The binder covered a surface of a thioesterase from Actinomycetes where a helix bearing several charged side chains lay beside an exposed strand edge and a proline-containing loop. The binder was a 65-residue minibinder whose first strand paired with that edge, so that its sheet faced the target's helix and its own first helix rested against the loop.

Target sequence: MDAYGHVNNVVYLRYLEEARVDMLFVHAPTQGASRLAEGVVVAKHEIEYLKPLRFRPEPIRVETWVTRVENASFRLAYEVRDPDVVYARAASVMVPYDLVENRPRRLLPEERKVLETFLEAA

Starting binder sequence: MTEKEIEEIFAKLLNENEDLKKAQALIMVDKSISVLIPEELSDEAMNKVVEELKKYPVKHRVKKI

The two are predicted to dock like this:
Amino acid sequence: MDAYGHVNNVVYLRYLEEARVDMLFVHAPTQGASRLAEGVVVAKHEIEYLKPLRFRPEPIRVETWVTRVENASFRLAYEVRDPDVVYARAASVMVPYDLVENRPRRLLPEERKVLETFLEAA
Amino acid sequence: MTEKEIEEIFAKLLNENEDLKKAQALIMVDKSISVLIPEELSDEAMNKVVEELKKYPVKHRVKKI
Repeated sequence: MDAYGHVNNVVYLRYLEEARVDMLFVHAPTQGASRLAEGVVVAKHEIEYLKPLRFRPEPIRVETWVTRVENASFRLAYEVRDPDVVYARAASVMVPYDLVENRPRRLLPEERKVLETFLEAA
Repeated sequence: MTEKEIEEIFAKLLNENEDLKKAQALIMVDKSISVLIPEELSDEAMNKVVEELKKYPVKHRVKKI
């Protein structure tokens, strides 16, 4: 929270992380892509701050979806919003990671199929 | 559950414990709820959120930040 009671840049990134946790730790494992929950890194974030969001007790929507699936990466898009207002839009490039070998890896076929169920046009 | 029903739960929680005005509630696409509790809030405040959410058919995660 900044000095004016607004959600600051770092707090927005926490909201994006919660949406990724929901997709990757909750949904993907139940659909056969459990290895994504074991390791994935963010290679890139883009975030566009469209309208100030004041800190408030009422819930805020965080929507996330897949926009592209590549051989060794996938892309996410996000909106932080109310029904009629978008406060921020964002995108991330995600890289599957082998934590044992400490290096990037390719998506497994099962992982690709699961990510494609979240796929929507950018 | 509808988003309006979710908002009513948090209005009730806030009315019962003003410290929860510092918490952050997020609604995901699947209508699951993530509640981010600042570290300075007590474990009791966090437990009250967990206990209230358990009364409803809603997926939720509550964690300290």

All structures and outcomes described here were predicted by computation, and none was checked in the laboratory. Each trial was compared with the parent sequence, meaning the best design up to that point.

## Trial 1: p.Leu26Trp + p.Arg61Tyr

Binder Leu26, in the first strand, sat against target Tyr15, Glu18 and Val62. Binder Arg61, in the third, formed salt bridges with target Glu18 and Asp22 and touched Val21. With both made aromatic, the design ranked far worse and was dropped. No reliable bound arrangement emerged. Crowding at position 26 and lost charge pairing were both plausible causes, which this trial could not separate.

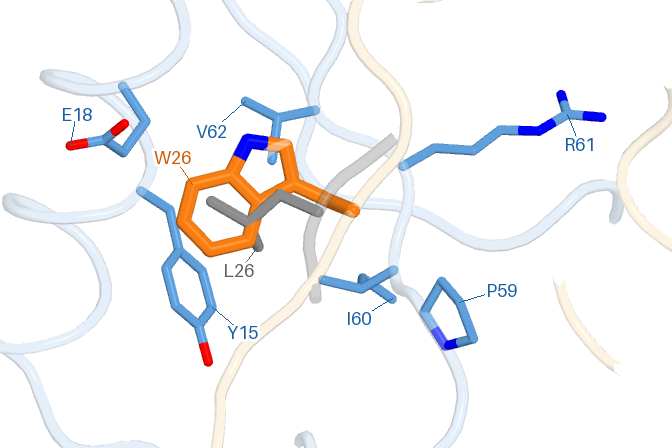
p.Leu26Trp laid onto the parent's pose, with the old side chain gray, the new one orange and target residues, including Tyr15, Glu18 and Val62, blue. These views use one predicted model apiece and draw its polar contacts as dashes; some don't hold up in repeat predictions, and the text doesn't count them.

## Trial 2: p.Glu7Phe + p.Lys63Glu

Binder Glu7, in the first helix, touched target Pro59, while Lys63, in the third strand, formed a salt bridge with target Glu18. Predicted binding improved, and both mutations entered the parent sequence. Phe7 lay against target Glu58 and Pro59, binder Glu63 only grazed target Arg14 and Glu18, and binder Arg61 lost its bridge to target Asp22. Aromatic packing on proline may have outweighed the lost charge pairs, although neither mutation was tried alone.

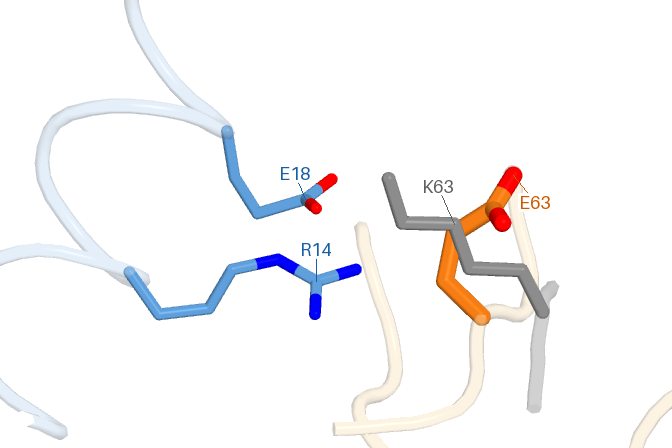
p.Lys63Glu beside target Arg14 and Glu18.

## Trial 3: p.Glu3Asp

This mutation shortened binder Glu3, a first-helix residue paired with target Arg61. Predicted binding was essentially unchanged, and Glu3 stayed. Aspartate made the same salt bridge, suggesting that either acid could reach its partner.

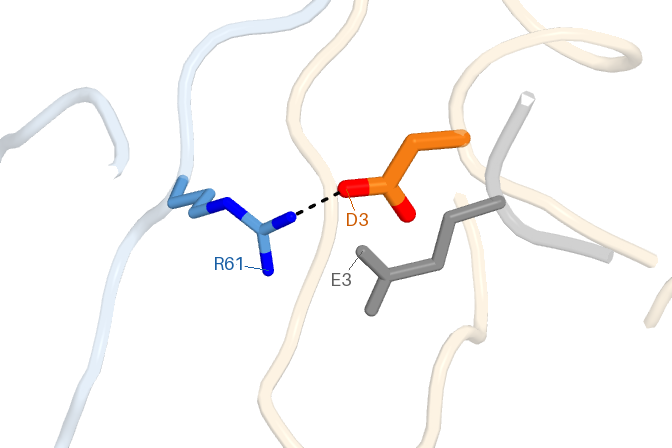
p.Glu3Asp with target Arg61.

## Trial 4: p.Lys22Trp

Lys22, in the binder loop before the first strand, touched target Met1. The calculation favored tryptophan here, and it was carried forward. Its ring reached target Gly5 and Phe55 as well as Met1, probably covering this nonpolar patch better than a slender, charged lysine could.

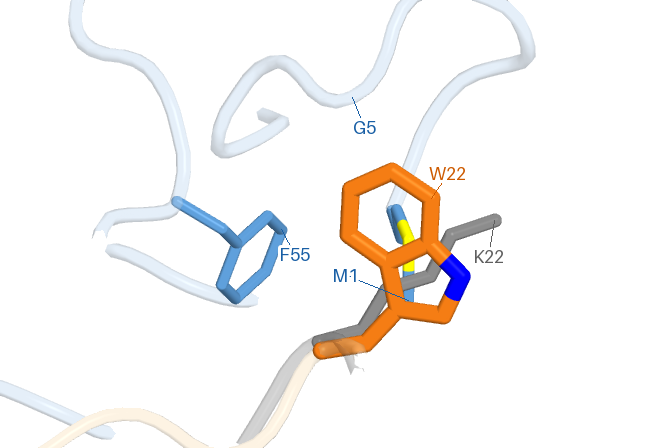
p.Lys22Trp with target Met1, Gly5 and Phe55.

## Trial 5: p.Ala25Tyr

Binder Ala25 lay against target Pro59, and its backbone hydrogen-bonded to that of target Ile60. The tyrosine variant ranked far worse than the parent sequence and could not be placed on the target with confidence. A large ring probably had no room so close to the paired strands.

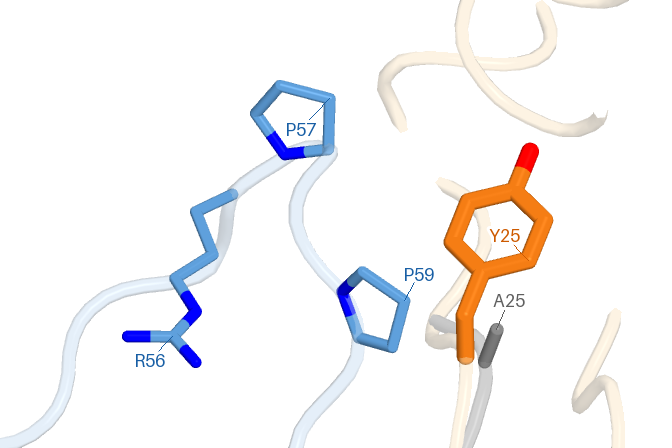
p.Ala25Tyr near target Arg56, Pro57 and Pro59.

## Trial 6: p.Phe7Met + p.Gln24Asp

Binder Phe7 covered target Glu58 and Pro59. Gln24, in the binder's first strand, touched target Phe55 and Ile60 and hydrogen-bonded to the backbone of Arg56 and Glu58. The pair of mutations was strongly disfavored, and the complex became uncertain. Aspartate is shorter than glutamine and lacks its amide donor, so those bonds may have failed, but losing the ring at position 7 could also have mattered.

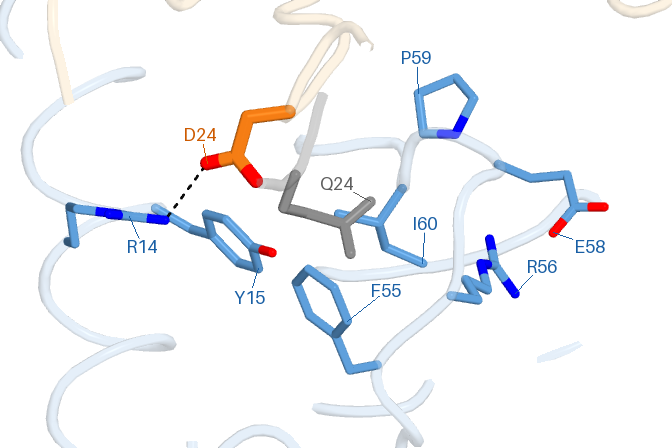
p.Gln24Asp among target residues including Phe55, Arg56, Glu58 and Ile60.

## Trial 7: p.Leu26Tyr

Binder Leu26, nestled among target Tyr15, Glu18 and Val62, was now changed on its own. Predicted binding was much weaker, with no dependable pose, and leucine remained. Together with the tryptophan in trial 1, this suggested that the space between the target's helix and strand was too tight for a large aromatic ring.

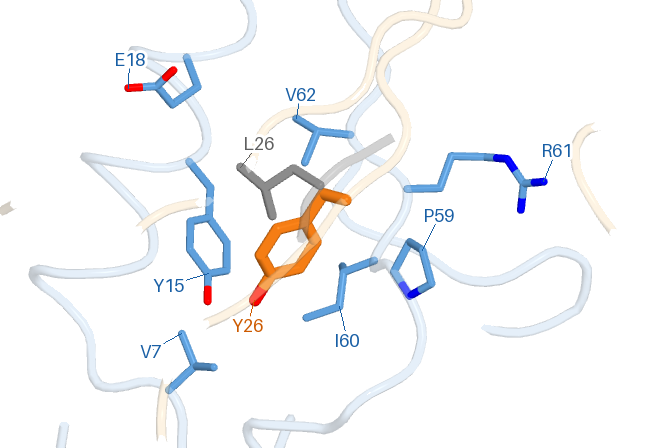
p.Leu26Tyr overlaid on the parent's pose, near target Tyr15, Glu18 and Val62.

## Trial 8: p.Leu14Phe + p.Arg61Tyr

Leu14, in the binder's first helix, touched target Pro57, and binder Arg61 paired with target Glu18 while resting on Val21. The double mutant ranked about level with the parent sequence and was not kept. Phe14 still met Pro57, Tyr61 contacted target Val26 instead, and binder Glu63 gained a salt bridge to target Arg14 while lying near the like-charged Glu18. The mutations could have been individually neutral or could have offset each other.

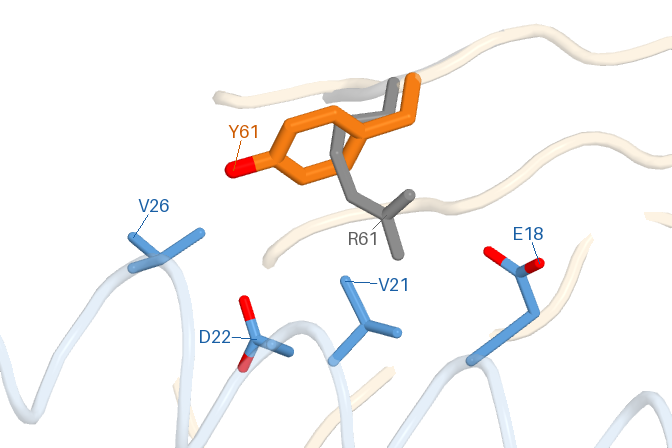
p.Arg61Tyr with target Glu18, Val21, Asp22 and Val26.

## Trial 9: p.Ala11Glu + p.Trp22Lys

Binder Ala11, in the first helix, sat against target Pro57 and Glu58, and Trp22 covered target Met1, Gly5 and Phe55. Putting charges at both positions was expected to reduce affinity sharply. Glu11 found no stable contact, Lys22 merely brushed Phe55, and binder Gln24 lost its hydrogen bonds to the target loop. Undoing the gain of trial 4 likely contributed, and an acid near target Glu58 may have added to the cost.

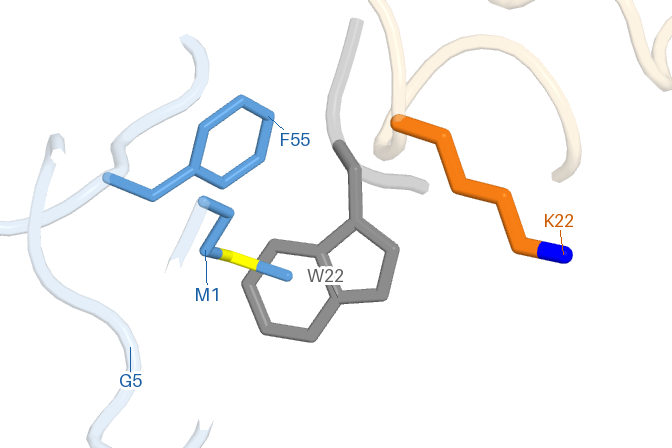
p.Trp22Lys beside target Met1, Gly5 and Phe55.

## Trial 10: p.Met28Lys

Met28, in the binder's first strand, lay across Glu18, Ala19 and Asp22 of the target helix. Lysine ranked worse. It kept the Ala19 contact and formed a salt bridge with Asp22, but binder Asp30 and Leu36 lost their packing against target His27 and Arg14, respectively. The new charge pair apparently did not repay the poorer packing.

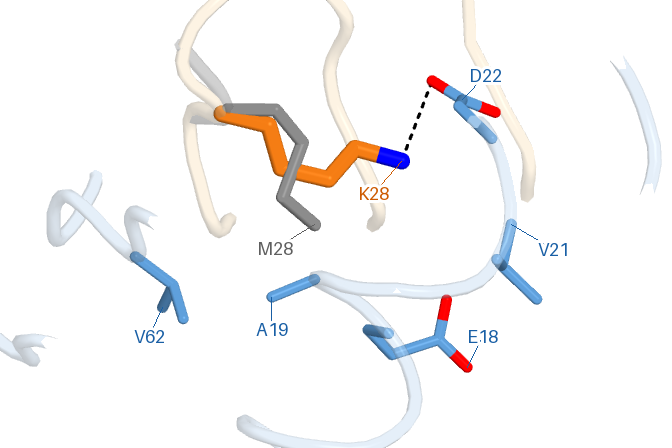
p.Met28Lys with target residues including Glu18, Ala19 and Asp22.

## Trial 11: p.Ser34Thr

Binder Ser34, in the second strand, touched and hydrogen-bonded to target Glu18. Threonine left predicted binding about the same and was not adopted. It kept the contact without the hydrogen bond, so that bond was perhaps worth little, or the extra methyl group compensated.

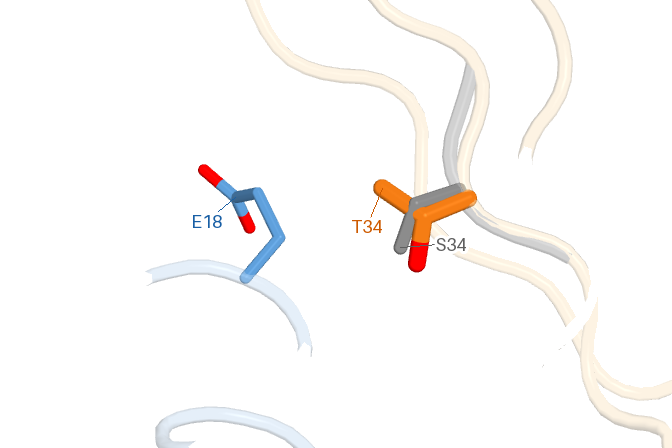
p.Ser34Thr next to target Glu18.

## Trial 12: p.Gln24Trp

Tryptophan replaced binder Gln24, which had fitted against target Phe55 and Ile60 and bonded to the loop backbone. The calculation strongly disfavored it and gave no trustworthy complex. As with aspartate in trial 6, the likely problem was a side chain that could not reproduce glutamine's size and hydrogen-bonding geometry.

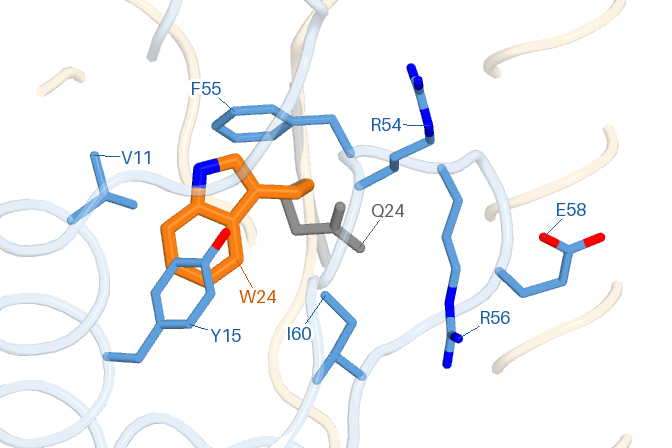
p.Gln24Trp laid onto the parent's pose, near target Phe55, Arg56, Glu58 and Ile60.

## Trial 13: p.Glu63Trp

Binder Glu63 made only glancing contact with target Arg14 and Glu18. With tryptophan there, predicted binding was greatly reduced. The ring also scarcely met those residues, while target Arg14 lost its contact with binder Leu36 and its hydrogen bond with the backbone of binder Lys64. The bulk may have unsettled this end of the sheet, though the contacts hardly explained so large a drop.

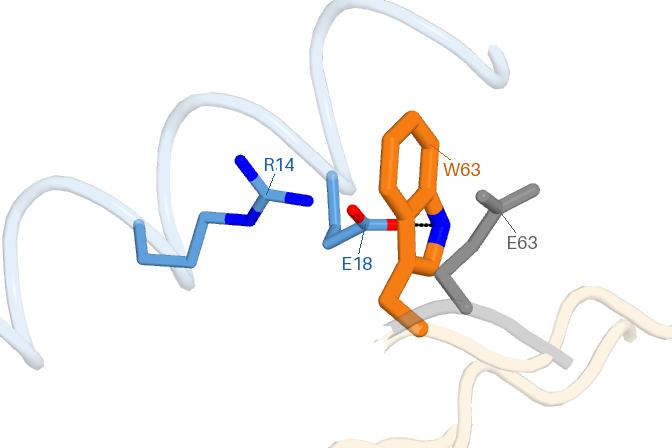
p.Glu63Trp with target Arg14 and Glu18.

## Trial 14: p.Phe10Tyr + p.Asp30Leu

Binder Phe10, in the first helix, rested on target Pro59. Asp30, in a binder loop, hydrogen-bonded to target His27 and lay close to the like-charged Asp22. The variant ranked far worse, and its position on the target was unresolved. A poorly accommodated hydroxyl, the removal of the His27 bond, or both could have been responsible.

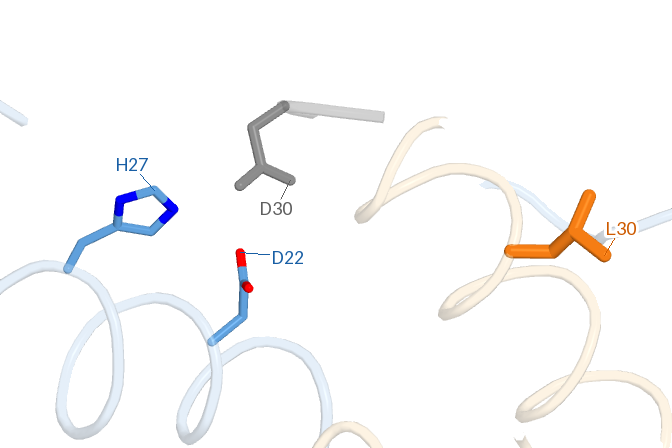
p.Asp30Leu overlaid on the parent's pose, with target Asp22 and His27.

## Trial 15: p.Asn15Leu

Asn15, in the binder's first helix, touched target Pro57. Leucine weakened predicted binding. It held no lasting contact with the target, and packing shifted elsewhere, including binder Trp22 parting from target Gly5. Added hydrophobicity seemingly offered nothing when the side chain did not settle on the target.

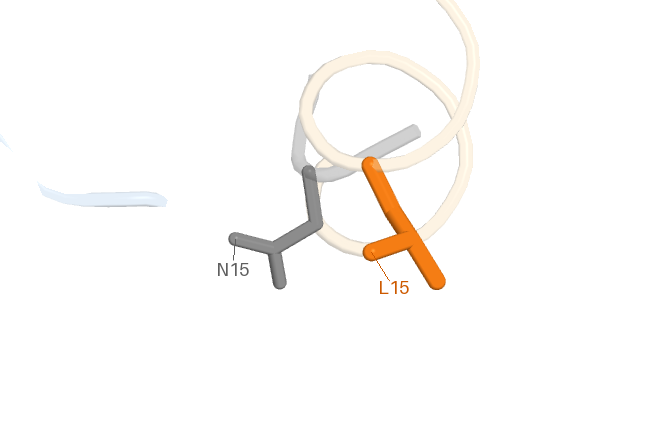
p.Asn15Leu, with the old binder laid onto the new pose.

## Trial 16: p.Phe7Tyr + p.Phe10Tyr

Both binder phenylalanines lay on target Pro59, with Phe7 also touching target Glu58. Adding a hydroxyl to each was expected to reduce affinity greatly. The tyrosines kept the same partners, so the contacts did not explain the result. A cost of burying polar groups was one possibility, consistent with trial 14.

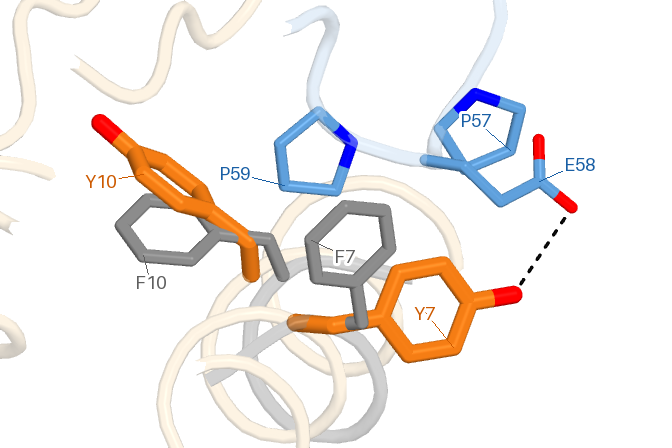
p.Phe7Tyr + p.Phe10Tyr with target Pro57, Glu58 and Pro59.

## Trial 17: p.Leu14Phe

Binder Leu14, which touched target Pro57, was changed alone this time. The variant ranked better and became the parent sequence. Phe14 met the same proline, and its flat ring probably fitted it more closely. This implied that p.Arg61Tyr had cancelled the benefit in trial 8, perhaps by removing the salt bridge to target Glu18.

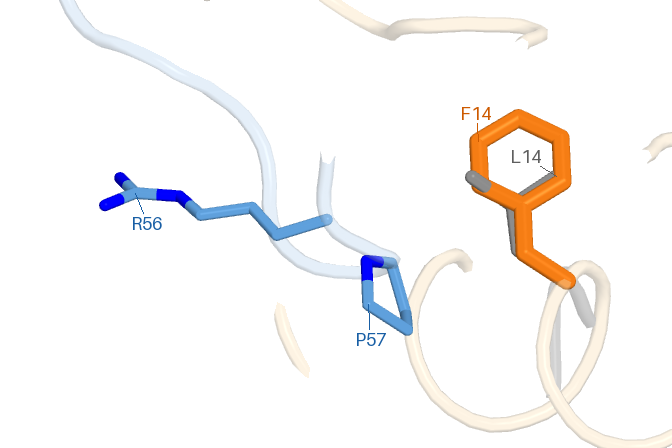
p.Leu14Phe beside target Arg56 and Pro57.

## Trial 18: p.Asp30Glu

This mutation lengthened binder Asp30, which bonded to target His27 near target Asp22. Predicted binding showed no clear change, so aspartate was retained. Glu30 still touched His27 but lost both the hydrogen bond and the close approach to Asp22, effects that may have balanced out.

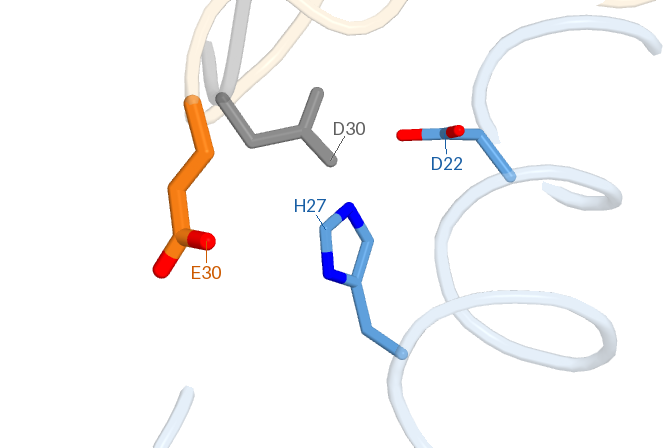
p.Asp30Glu with target Asp22 and His27.

## The resulting design

The best design carried p.Glu7Phe + p.Leu14Phe + p.Lys22Trp + p.Lys63Glu. It ranked far better than the starting sequence, and its interface was predicted with confidence.

Final binder sequence: MTEKEIFEIFAKLFNENEDLKWAQALIMVDKSISVLIPEELSDEAMNKVVEELKKYPVKHRVEKI

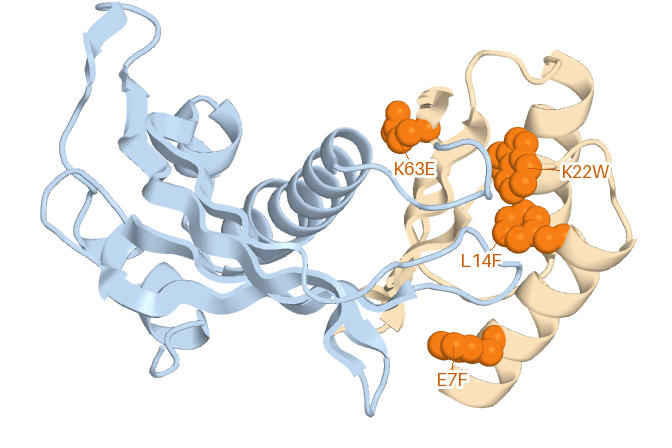
The whole final complex, with the target pale blue, the binder pale orange and side chains that differ from the start as orange spheres.

## What the predictions favored

The modelled interface centred on the binder's first strand, where Ala25 and Ile27 paired with the backbone of target Ile60 and Val62. Along this strand the predictions favored glutamine at 24 to bond with the target loop, a small residue at 25, leucine at 26 and methionine over lysine at 28. Around it they favored phenylalanines at binder positions 7, 10 and 14 against target Pro57 and Pro59, and tryptophan at 22 over target Met1, Gly5 and Phe55. Binder Arg61 appeared worth keeping opposite target Glu18, whereas binder positions 3, 30 and 34 tolerated conservative changes.

The binder changes to avoid, by these predictions, were large aromatics at 24, 25, 26 or 63, leucine at 15, lysine at 22 or 28, and tyrosines together at 7 and 10. Aromatic rings seemed to help on the target's accessible nonpolar patches, while the paired strand called for side chains that fitted the limited space.